# Side chains at an antibody interface with a bacterial nucleotidyltransferase domain

The surface our binder covers is made of two helical stretches and an adjoining loop. One stretch offers hydrophobic side chains with charged and polar neighbors. The other is rich in glutamate and runs into the loop, which presents an aspartate, a proline and a phenylalanine. This surface belongs to a bacterial polymerase beta nucleotidyltransferase domain-containing protein.

Here is the target: MIKATPEQLKIISAILAVHVPGVEARVFGSRITGTPKDYSDLDLALVGAAKLDTAVIGNLREAFEESDIPFRVDIIDWHSISKEFQKIILKKYEVLTP

The binder is an antibody Fv with a heavy chain, HC, and a light chain, LC, each numbered sequentially.

Here is the starting design: VH: QVQLVQSGAEVKKPGSSVKVSCKASGGTLNPLINHWVRQAPGQGLEYLGYILHNYDFINYNEKFKGRVTITADKSTSTAYMELSSLRSEDTAVYYCARTDISPEGVLRQYWGQGTMVTVSS VL: DVVMTQSPLSLPVTLGQPASISCRSSQSVLNEYGNNFLYWFQQRPGQSPRRLIYKASKRASGVPDRFSGSGSGTDFTLKISRVEAEDVGVYYCMQKLHKPYTFGQGTKLEIK

Folding the sequences together gives this model.
């Protein structure tokens, strides 16, 4: 379902485990739902206990950029998006497992 | 300071095997990928393969398939490269390189000091 | 295998002057997502290599801003805006799109 190699998913999971330990990562968007978006991106919603510090999101983006991941990893904070957008994601997503 | 320390120089006969170790020390480490590269005397770099340190995922340069084995020991933070059926053209410095995720979450690449392997009869 | 061809192979430079190293790949290293999987390494005399540039144009942590990378697809350039004595060594380009990963033959930078 998720369009990435097992190697790529392991790299993504390792980076997430350092930056946001214990936070659930939900894959959504065009790679899952078929909604119009740049097919090349991997969309992640991070579901923490509360809203994440914006510095955490920035640091994650920098880490993914320096990695060998060939596509952009778009990251949103679950608690920073509208309830309507949350409902759209809840219709179809997959939890990223290490 | 994080350092990659490789095993010492070896002199080998043709047809034998060599196993080079690469151990990380100093600091907190979250290893991601271990690469192996070699450099024959006076020559450039040649890529051998890699292992995802905490996973059973390994990739070998096809040129060395069947002769190279790359492994990692998670408990000792040590990676290994074994090259069998040695030939004189395998004489080279063998480097390990490792990408770690620092405690701050930054990807950092470290290189070992190199291991000279000399194959001569 | 993808052949990486560097030029020049030997580069004498006057201290404080710019240097430019070319790397050409036999196949495109630009992926379907618009990223160039082209990397630059420096190997000072008697030392292990270190990464300077990743994904064609991005400086690795701790690399001085006098180093810059450019190019796309098959043609790439490493530039040093003002060569310093510590920049002596051999520079390698490397591609990481096509397996096996391959290096260029190296460019030896010397102060003349």

Every structure and binding change we discuss is a computational prediction, not an experimental observation. We compare each mutant with the working design, meaning the best-ranked sequence up to that point.

At the outset, HC lies mainly along the helix from target E7 to H19, with HC L107 reaching across to the other helix. LC covers target E65 through F71.

## 1. LC F37Y

With LC F37Y, predicted binding is weaker. The phenylalanine, in CDR-L1, rests against target D68 and P70. Tyrosine adds only a hydroxyl, which may lack room there, but the mutant's structure is too uncertain to tell. We keep phenylalanine.

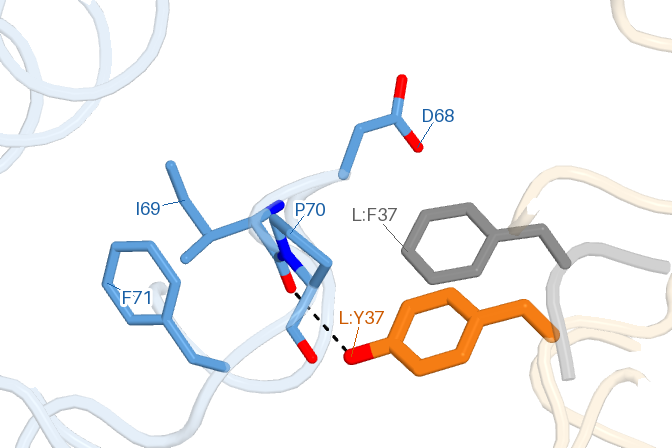
LC F37Y beside target D68, I69, P70 and F71, with the old side chain gray, the new one orange and target residues blue. Here and below, any dashes link polar atoms that lie close in one sampled model; the text goes by what most predictions agree on, which may be fewer bonds.

## 2. HC Y55G

The HC Y55G mutant is predicted to bind more tightly and becomes the working design. In CDR-H2, tyrosine leans on target K10, whereas glycine makes no lasting contact. Glycine gives a backbone more freedom, but the contacts themselves do not explain the gain.

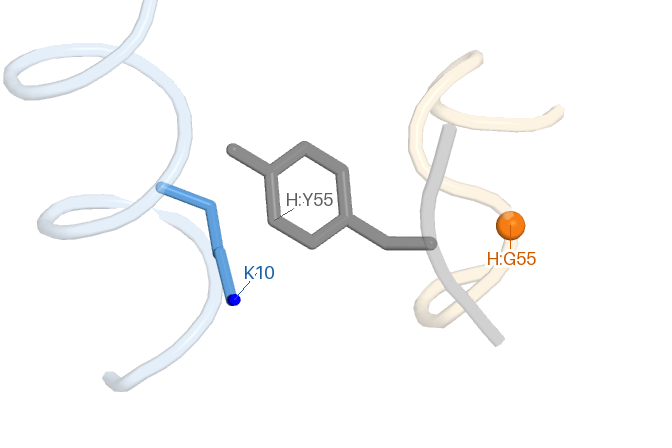
HC Y55G near target K10.

## 3. HC P31Y

HC P31Y ranks far worse, so proline stays. This CDR-H1 proline has no stable contact with the target, and the tyrosine mutant cannot be placed reliably. Because proline restricts the backbone, it may shape the loop for its neighbors, HC N30 and L32, which meet target V18 and I11 in the starting design.

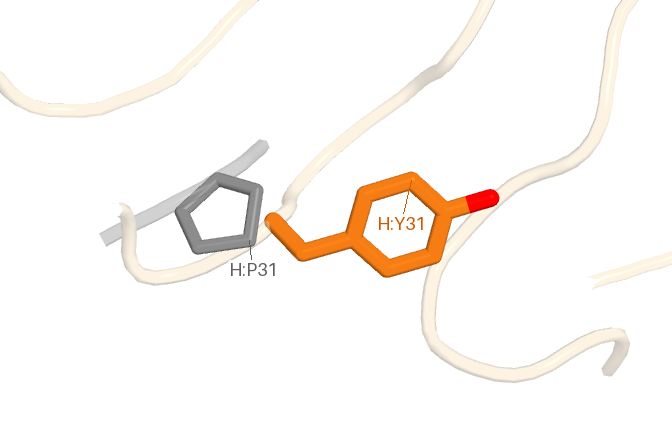
HC P31Y, with no target residue near enough to draw.

## 4. LC N31S

LC N31S is predicted to be tolerated, ranking about the same, and we retain asparagine. That CDR-L1 residue hydrogen-bonds to the backbone of target P70, while the shorter serine only grazes P70. The bond therefore seems dispensable when a small polar residue takes over.

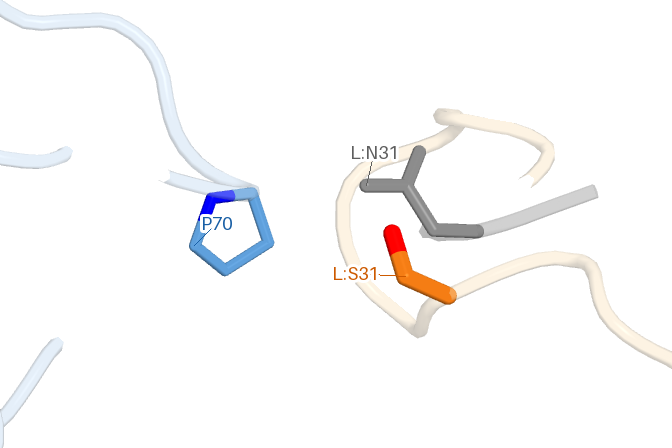
LC N31S beside target P70.

## 5. HC L107Y

The calculation strongly disfavors HC L107Y. Leucine, in CDR-H3, nestles among target I15, A63, E66 and S67, spanning both helices. The mutant yields no trustworthy pose, so we can only infer that a rigid aromatic ring fits this spot poorly. The working design stands.

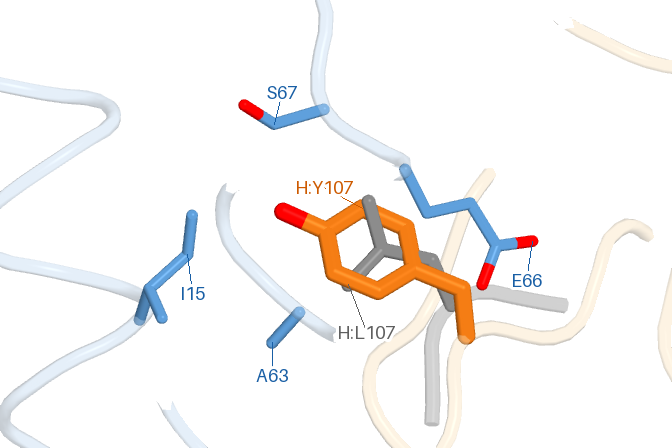
HC L107Y among target I15, A63, E66 and S67.

## 6. HC L107E

For HC L107E, predicted binding is much weaker, and leucine remains. Where glutamate ends up is uncertain. In leucine's place, it would bring negative charge against nonpolar target I15 and A63 and close to acidic E66, which is plausibly costly in both lost hydration and repulsion.

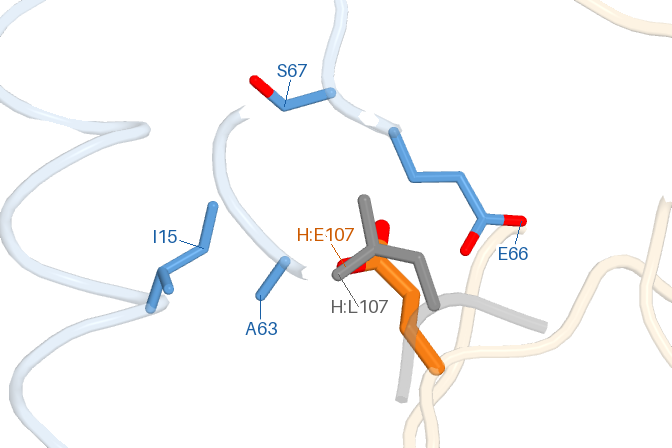
HC L107E laid onto the working design's pose, with target I15, A63, E66 and S67.

## 7. LC Y33P

LC Y33P ranks worse and is set aside. In the working design, this CDR-L1 tyrosine lies against target Y39, S40, P70 and F71, and hydrogen-bonds to target R31 and the S40 backbone. Proline keeps only the contact with target Y39. Losing the ring's reach and the hydrogen bonds probably accounts for the decline.

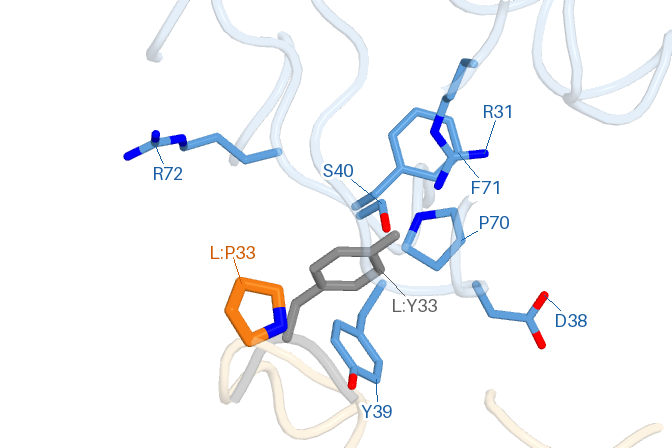
LC Y33P with surrounding target residues, including R31, Y39, S40, P70 and F71.

## 8. LC N31I

LC N31I is predicted to be severely damaging, so asparagine stays. Isoleucine's side chain cannot reproduce the hydrogen bond to the target P70 backbone, and its placement is unresolved. Recall, though, that serine gives up that bond at no evident cost. The likelier problem is isoleucine's branched, nonpolar bulk.

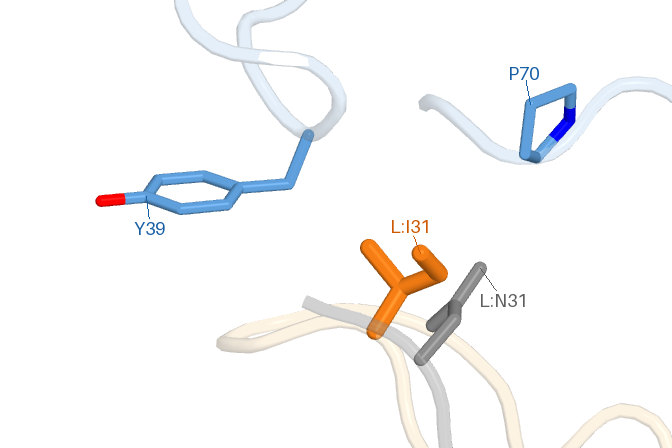
LC N31I near target Y39 and P70.

## 9. LC Y39R

The LC Y39R mutant is predicted to bind far more weakly, and we keep tyrosine. This CDR-L1 residue only brushes target D68 in the working design. Arginine might look like a natural partner for an aspartate, yet no reliable pose emerges. Perhaps its long, charged side chain crowds LC K96, which pairs with target D68 from the start.

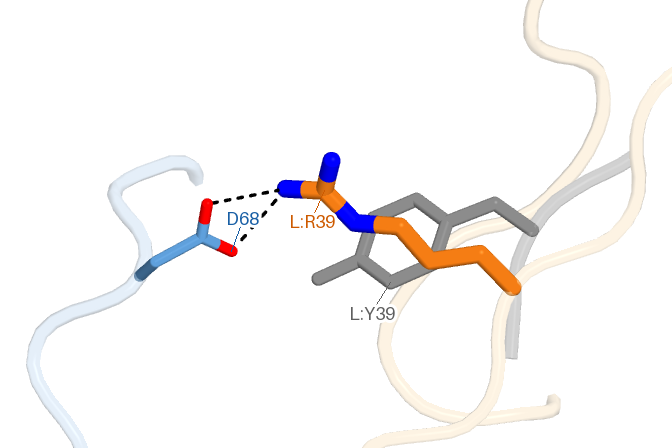
LC Y39R beside target D68.

## 10. HC F57Y

HC F57Y is disfavored by the calculation and is not carried forward. The CDR-H2 phenylalanine covers target P6, E7 and K10, while tyrosine holds only E7. The added hydroxyl may push the ring away from its broader seat on the helix.

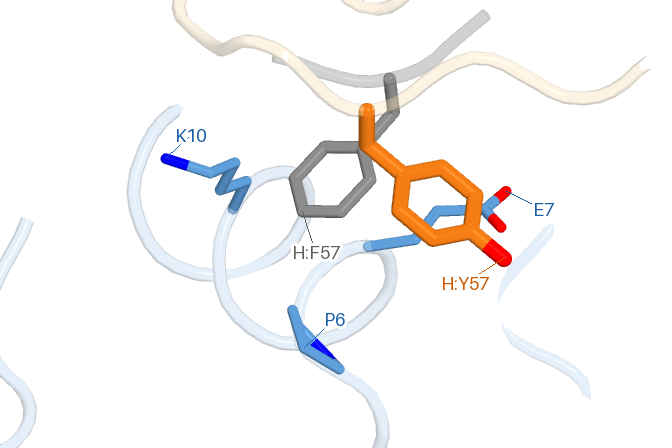
HC F57Y against target P6, E7 and K10.

## 11. LC N35I

Predicted binding is stronger with LC N35I, which joins HC Y55G in the working design. Before the edit, this CDR-L1 asparagine makes just a glancing contact with target E65, and its starting hydrogen bond to the P70 backbone is absent. Isoleucine settles against target P70 and F71. The gain plausibly comes from replacing an underused polar group with hydrocarbon that complements those rings.

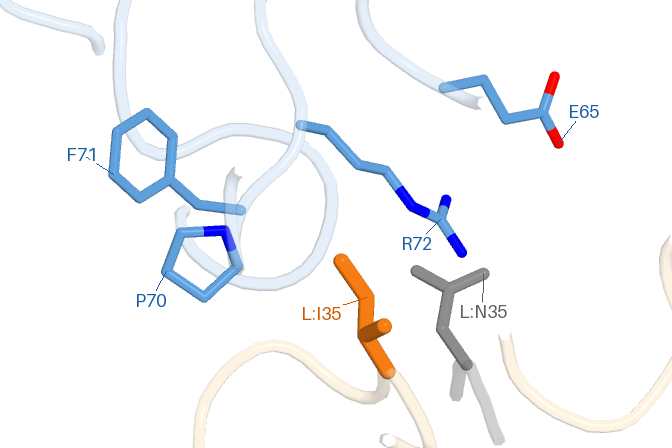
LC N35I with target E65, P70, F71 and R72.

## 12. HC F57V

HC F57V ranks worse, leaving the working design unchanged. Valine touches target E7 but loses phenylalanine's contacts with P6 and K10. Elsewhere, HC D56 gains a salt bridge to target K10 and LC Y33 a hydrogen bond to target R31, apparently without compensating. As with tyrosine, the decline accompanies narrower coverage of the helix.

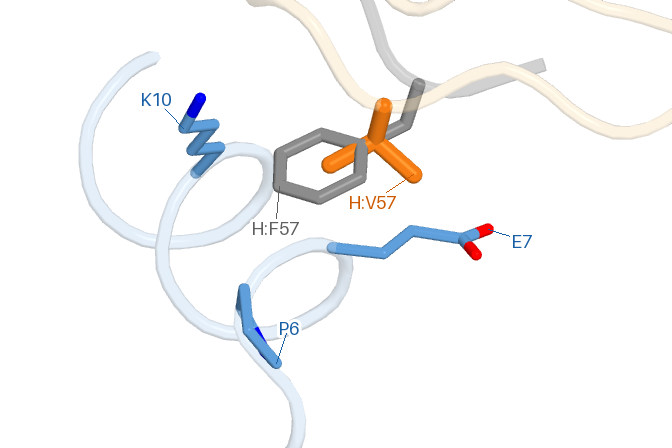
HC F57V against target P6, E7 and K10.

## 13. HC L107K

With HC L107K, the binder is predicted to bind much more weakly, and we keep leucine. Lysine trades the contacts with target I15, A63, E66 and S67 for a salt bridge to E62, and the binder shifts.

HC L32 moves from target I11 to A14 and I15, and HC I101 gains a backbone hydrogen bond to target H19. Meanwhile, HC Y50 and F57 lose their packing against target E7 and P6, respectively. The new charge pair seems a poor exchange for the original fit.

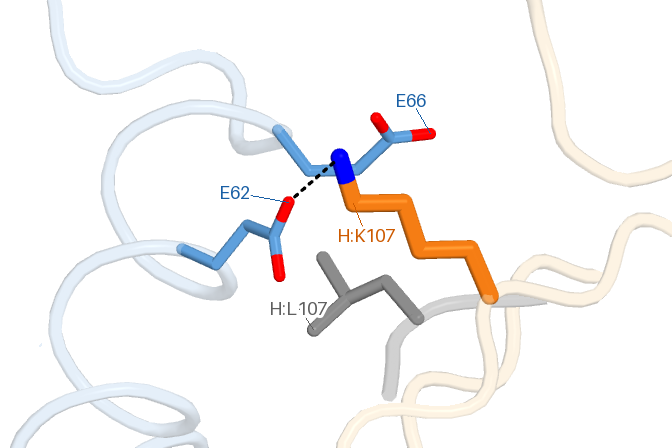
HC L107K near target E62 and E66, with the old binder laid onto the new pose.

## 14. LC K55R

LC K55R leaves predicted binding essentially unchanged, and lysine stays. From CDR-L2, lysine hydrogen-bonds to the backbone of target E65, S67 and I69. Arginine keeps the bonds to E65 and I69 and also lies along E65. Either positive donor appears to suit the carbonyls exposed where this helix ends.

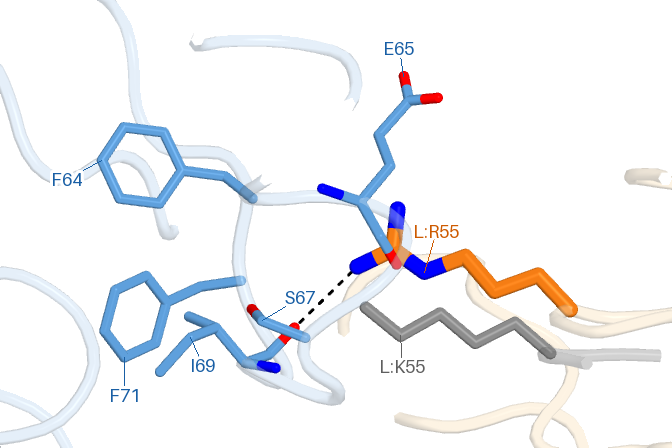
LC K55R with target F64, E65, S67, I69 and F71.

## 15. HC I101Y

HC I101Y is predicted to be damaging and is dropped. The CDR-H3 isoleucine fits against hydrophobic target A14, I15 and V18. Tyrosine instead meets V18 and H19, hydrogen-bonding to the histidine. HC L32 picks up target I15, but HC L107 loses it, and HC G105 loses its backbone bond to target H19. A compact aliphatic residue seems to match this patch better.

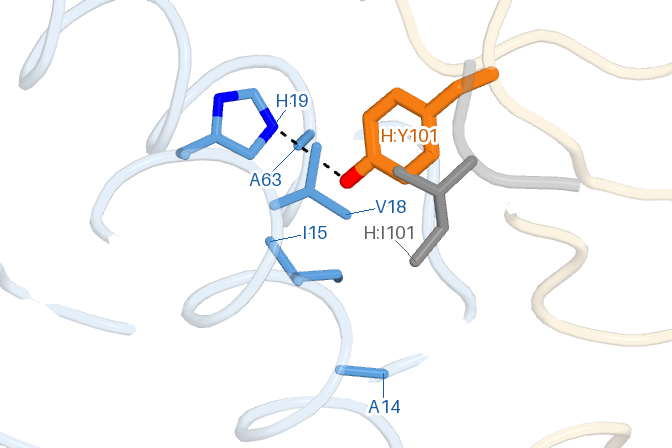
HC I101Y with target A14, I15, V18, H19 and A63.

## 16. HC L107W

The HC L107W mutant ranks far worse, so leucine is retained. Tryptophan reaches the same target residues, I15, A63, E66 and S67, but look at its neighbors. HC L32 exchanges target I11 for A14, HC I101 exchanges target A14 for H19, and HC G105 loses its backbone bond to H19. Although HC D56 gains a salt bridge to target K10, the large ring appears to be accommodated at the expense of the surrounding fit.

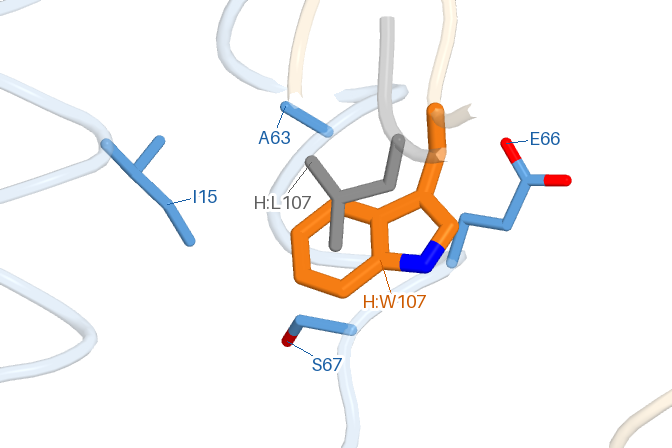
HC L107W among target I15, A63, E66 and S67.

## 17. HC V106P

HC V106P is predicted to be advantageous and enters the working design. In CDR-H3, valine scarcely reaches target E66, whereas proline sits against E62.

The loop's other contacts rearrange. The backbone hydrogen bond to target H19 passes from HC G105 to HC S102, and HC P103 meets target V18. HC L107 lets go of target I15 but gains a backbone hydrogen bond to E66. Proline may stabilize a loop shape that suits both helices.

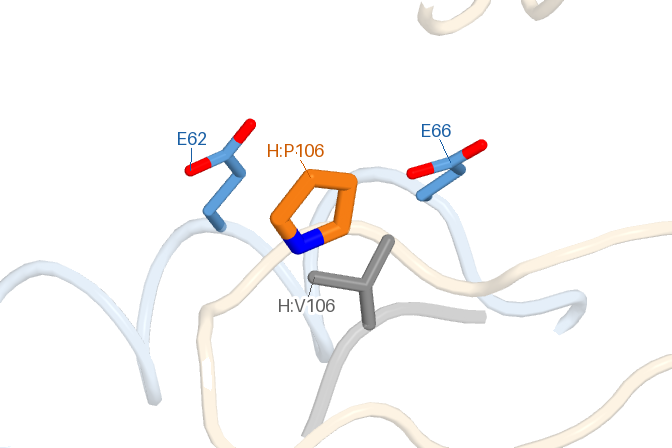
HC V106P beside target E62 and E66.

## 18. HC G55Y

HC G55Y ranks about the same, and glycine remains. Neither residue holds a persistent target contact here. This edit reverses HC Y55G, so glycine's earlier advantage may depend on the surrounding sequence or reflect variability in the prediction.

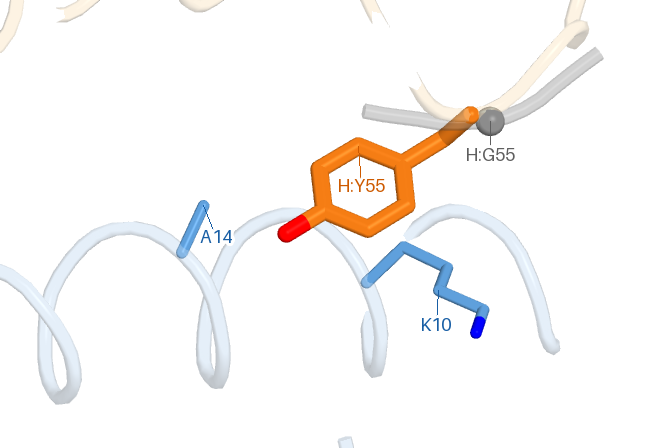
HC G55Y near target K10 and A14.

## What this target wants from a binder

The best design overall carries HC Y55G + HC V106P + LC N35I. It ranks far better than the start, and its interface is predicted with confidence.

Here is its sequence: VH: QVQLVQSGAEVKKPGSSVKVSCKASGGTLNPLINHWVRQAPGQGLEYLGYILHNGDFINYNEKFKGRVTITADKSTSTAYMELSSLRSEDTAVYYCARTDISPEGPLRQYWGQGTMVTVSS VL: DVVMTQSPLSLPVTLGQPASISCRSSQSVLNEYGINFLYWFQQRPGQSPRRLIYKASKRASGVPDRFSGSGSGTDFTLKISRVEAEDVGVYYCMQKLHKPYTFGQGTKLEIK

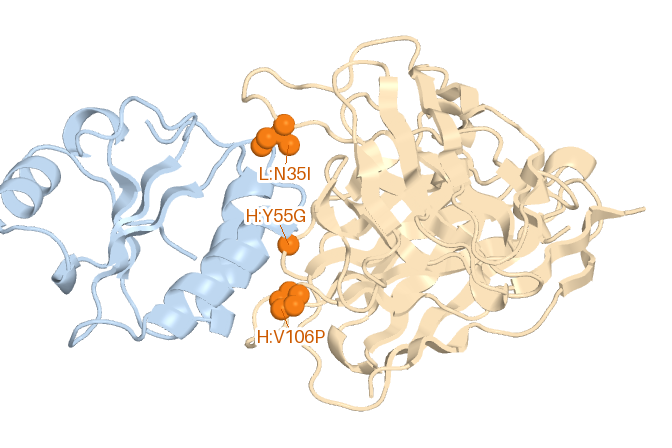
The whole final complex, with the target pale blue, the binder pale orange and side chains that differ from the start as orange spheres.

Across the helices, the predictions favor nonpolar side chains of the appropriate shape. HC 107 is especially demanding: leucine, against target A63, E66 and S67, far outranks the aromatic and charged alternatives tried. Isoleucine is preferred at HC 101, against target A14, I15 and V18, and phenylalanine at HC 57, across target P6, E7 and K10. Proline is favored at HC 31 and 106, possibly for loop shape, while HC 55 needs no side chain.

Around the target's loop, the calculation prefers LC Y33, I35 and F37, which together cover target P70 and F71. It accepts a small polar residue at LC 31, and either lysine or arginine at LC 55 to meet the backbone. Target E7, E66 and D68 have modelled polar partners in HC Y50, LC R51 and LC K96, though no mutant tests them.

The predictions argue against hydroxyls on the phenylalanines at HC 57 and LC 37, shortening HC F57 or LC Y33, branched bulk at LC 31, and arginine at LC 39. Above all, they favor preserving close nonpolar fit over gaining a salt bridge or hydrogen bond that disturbs it.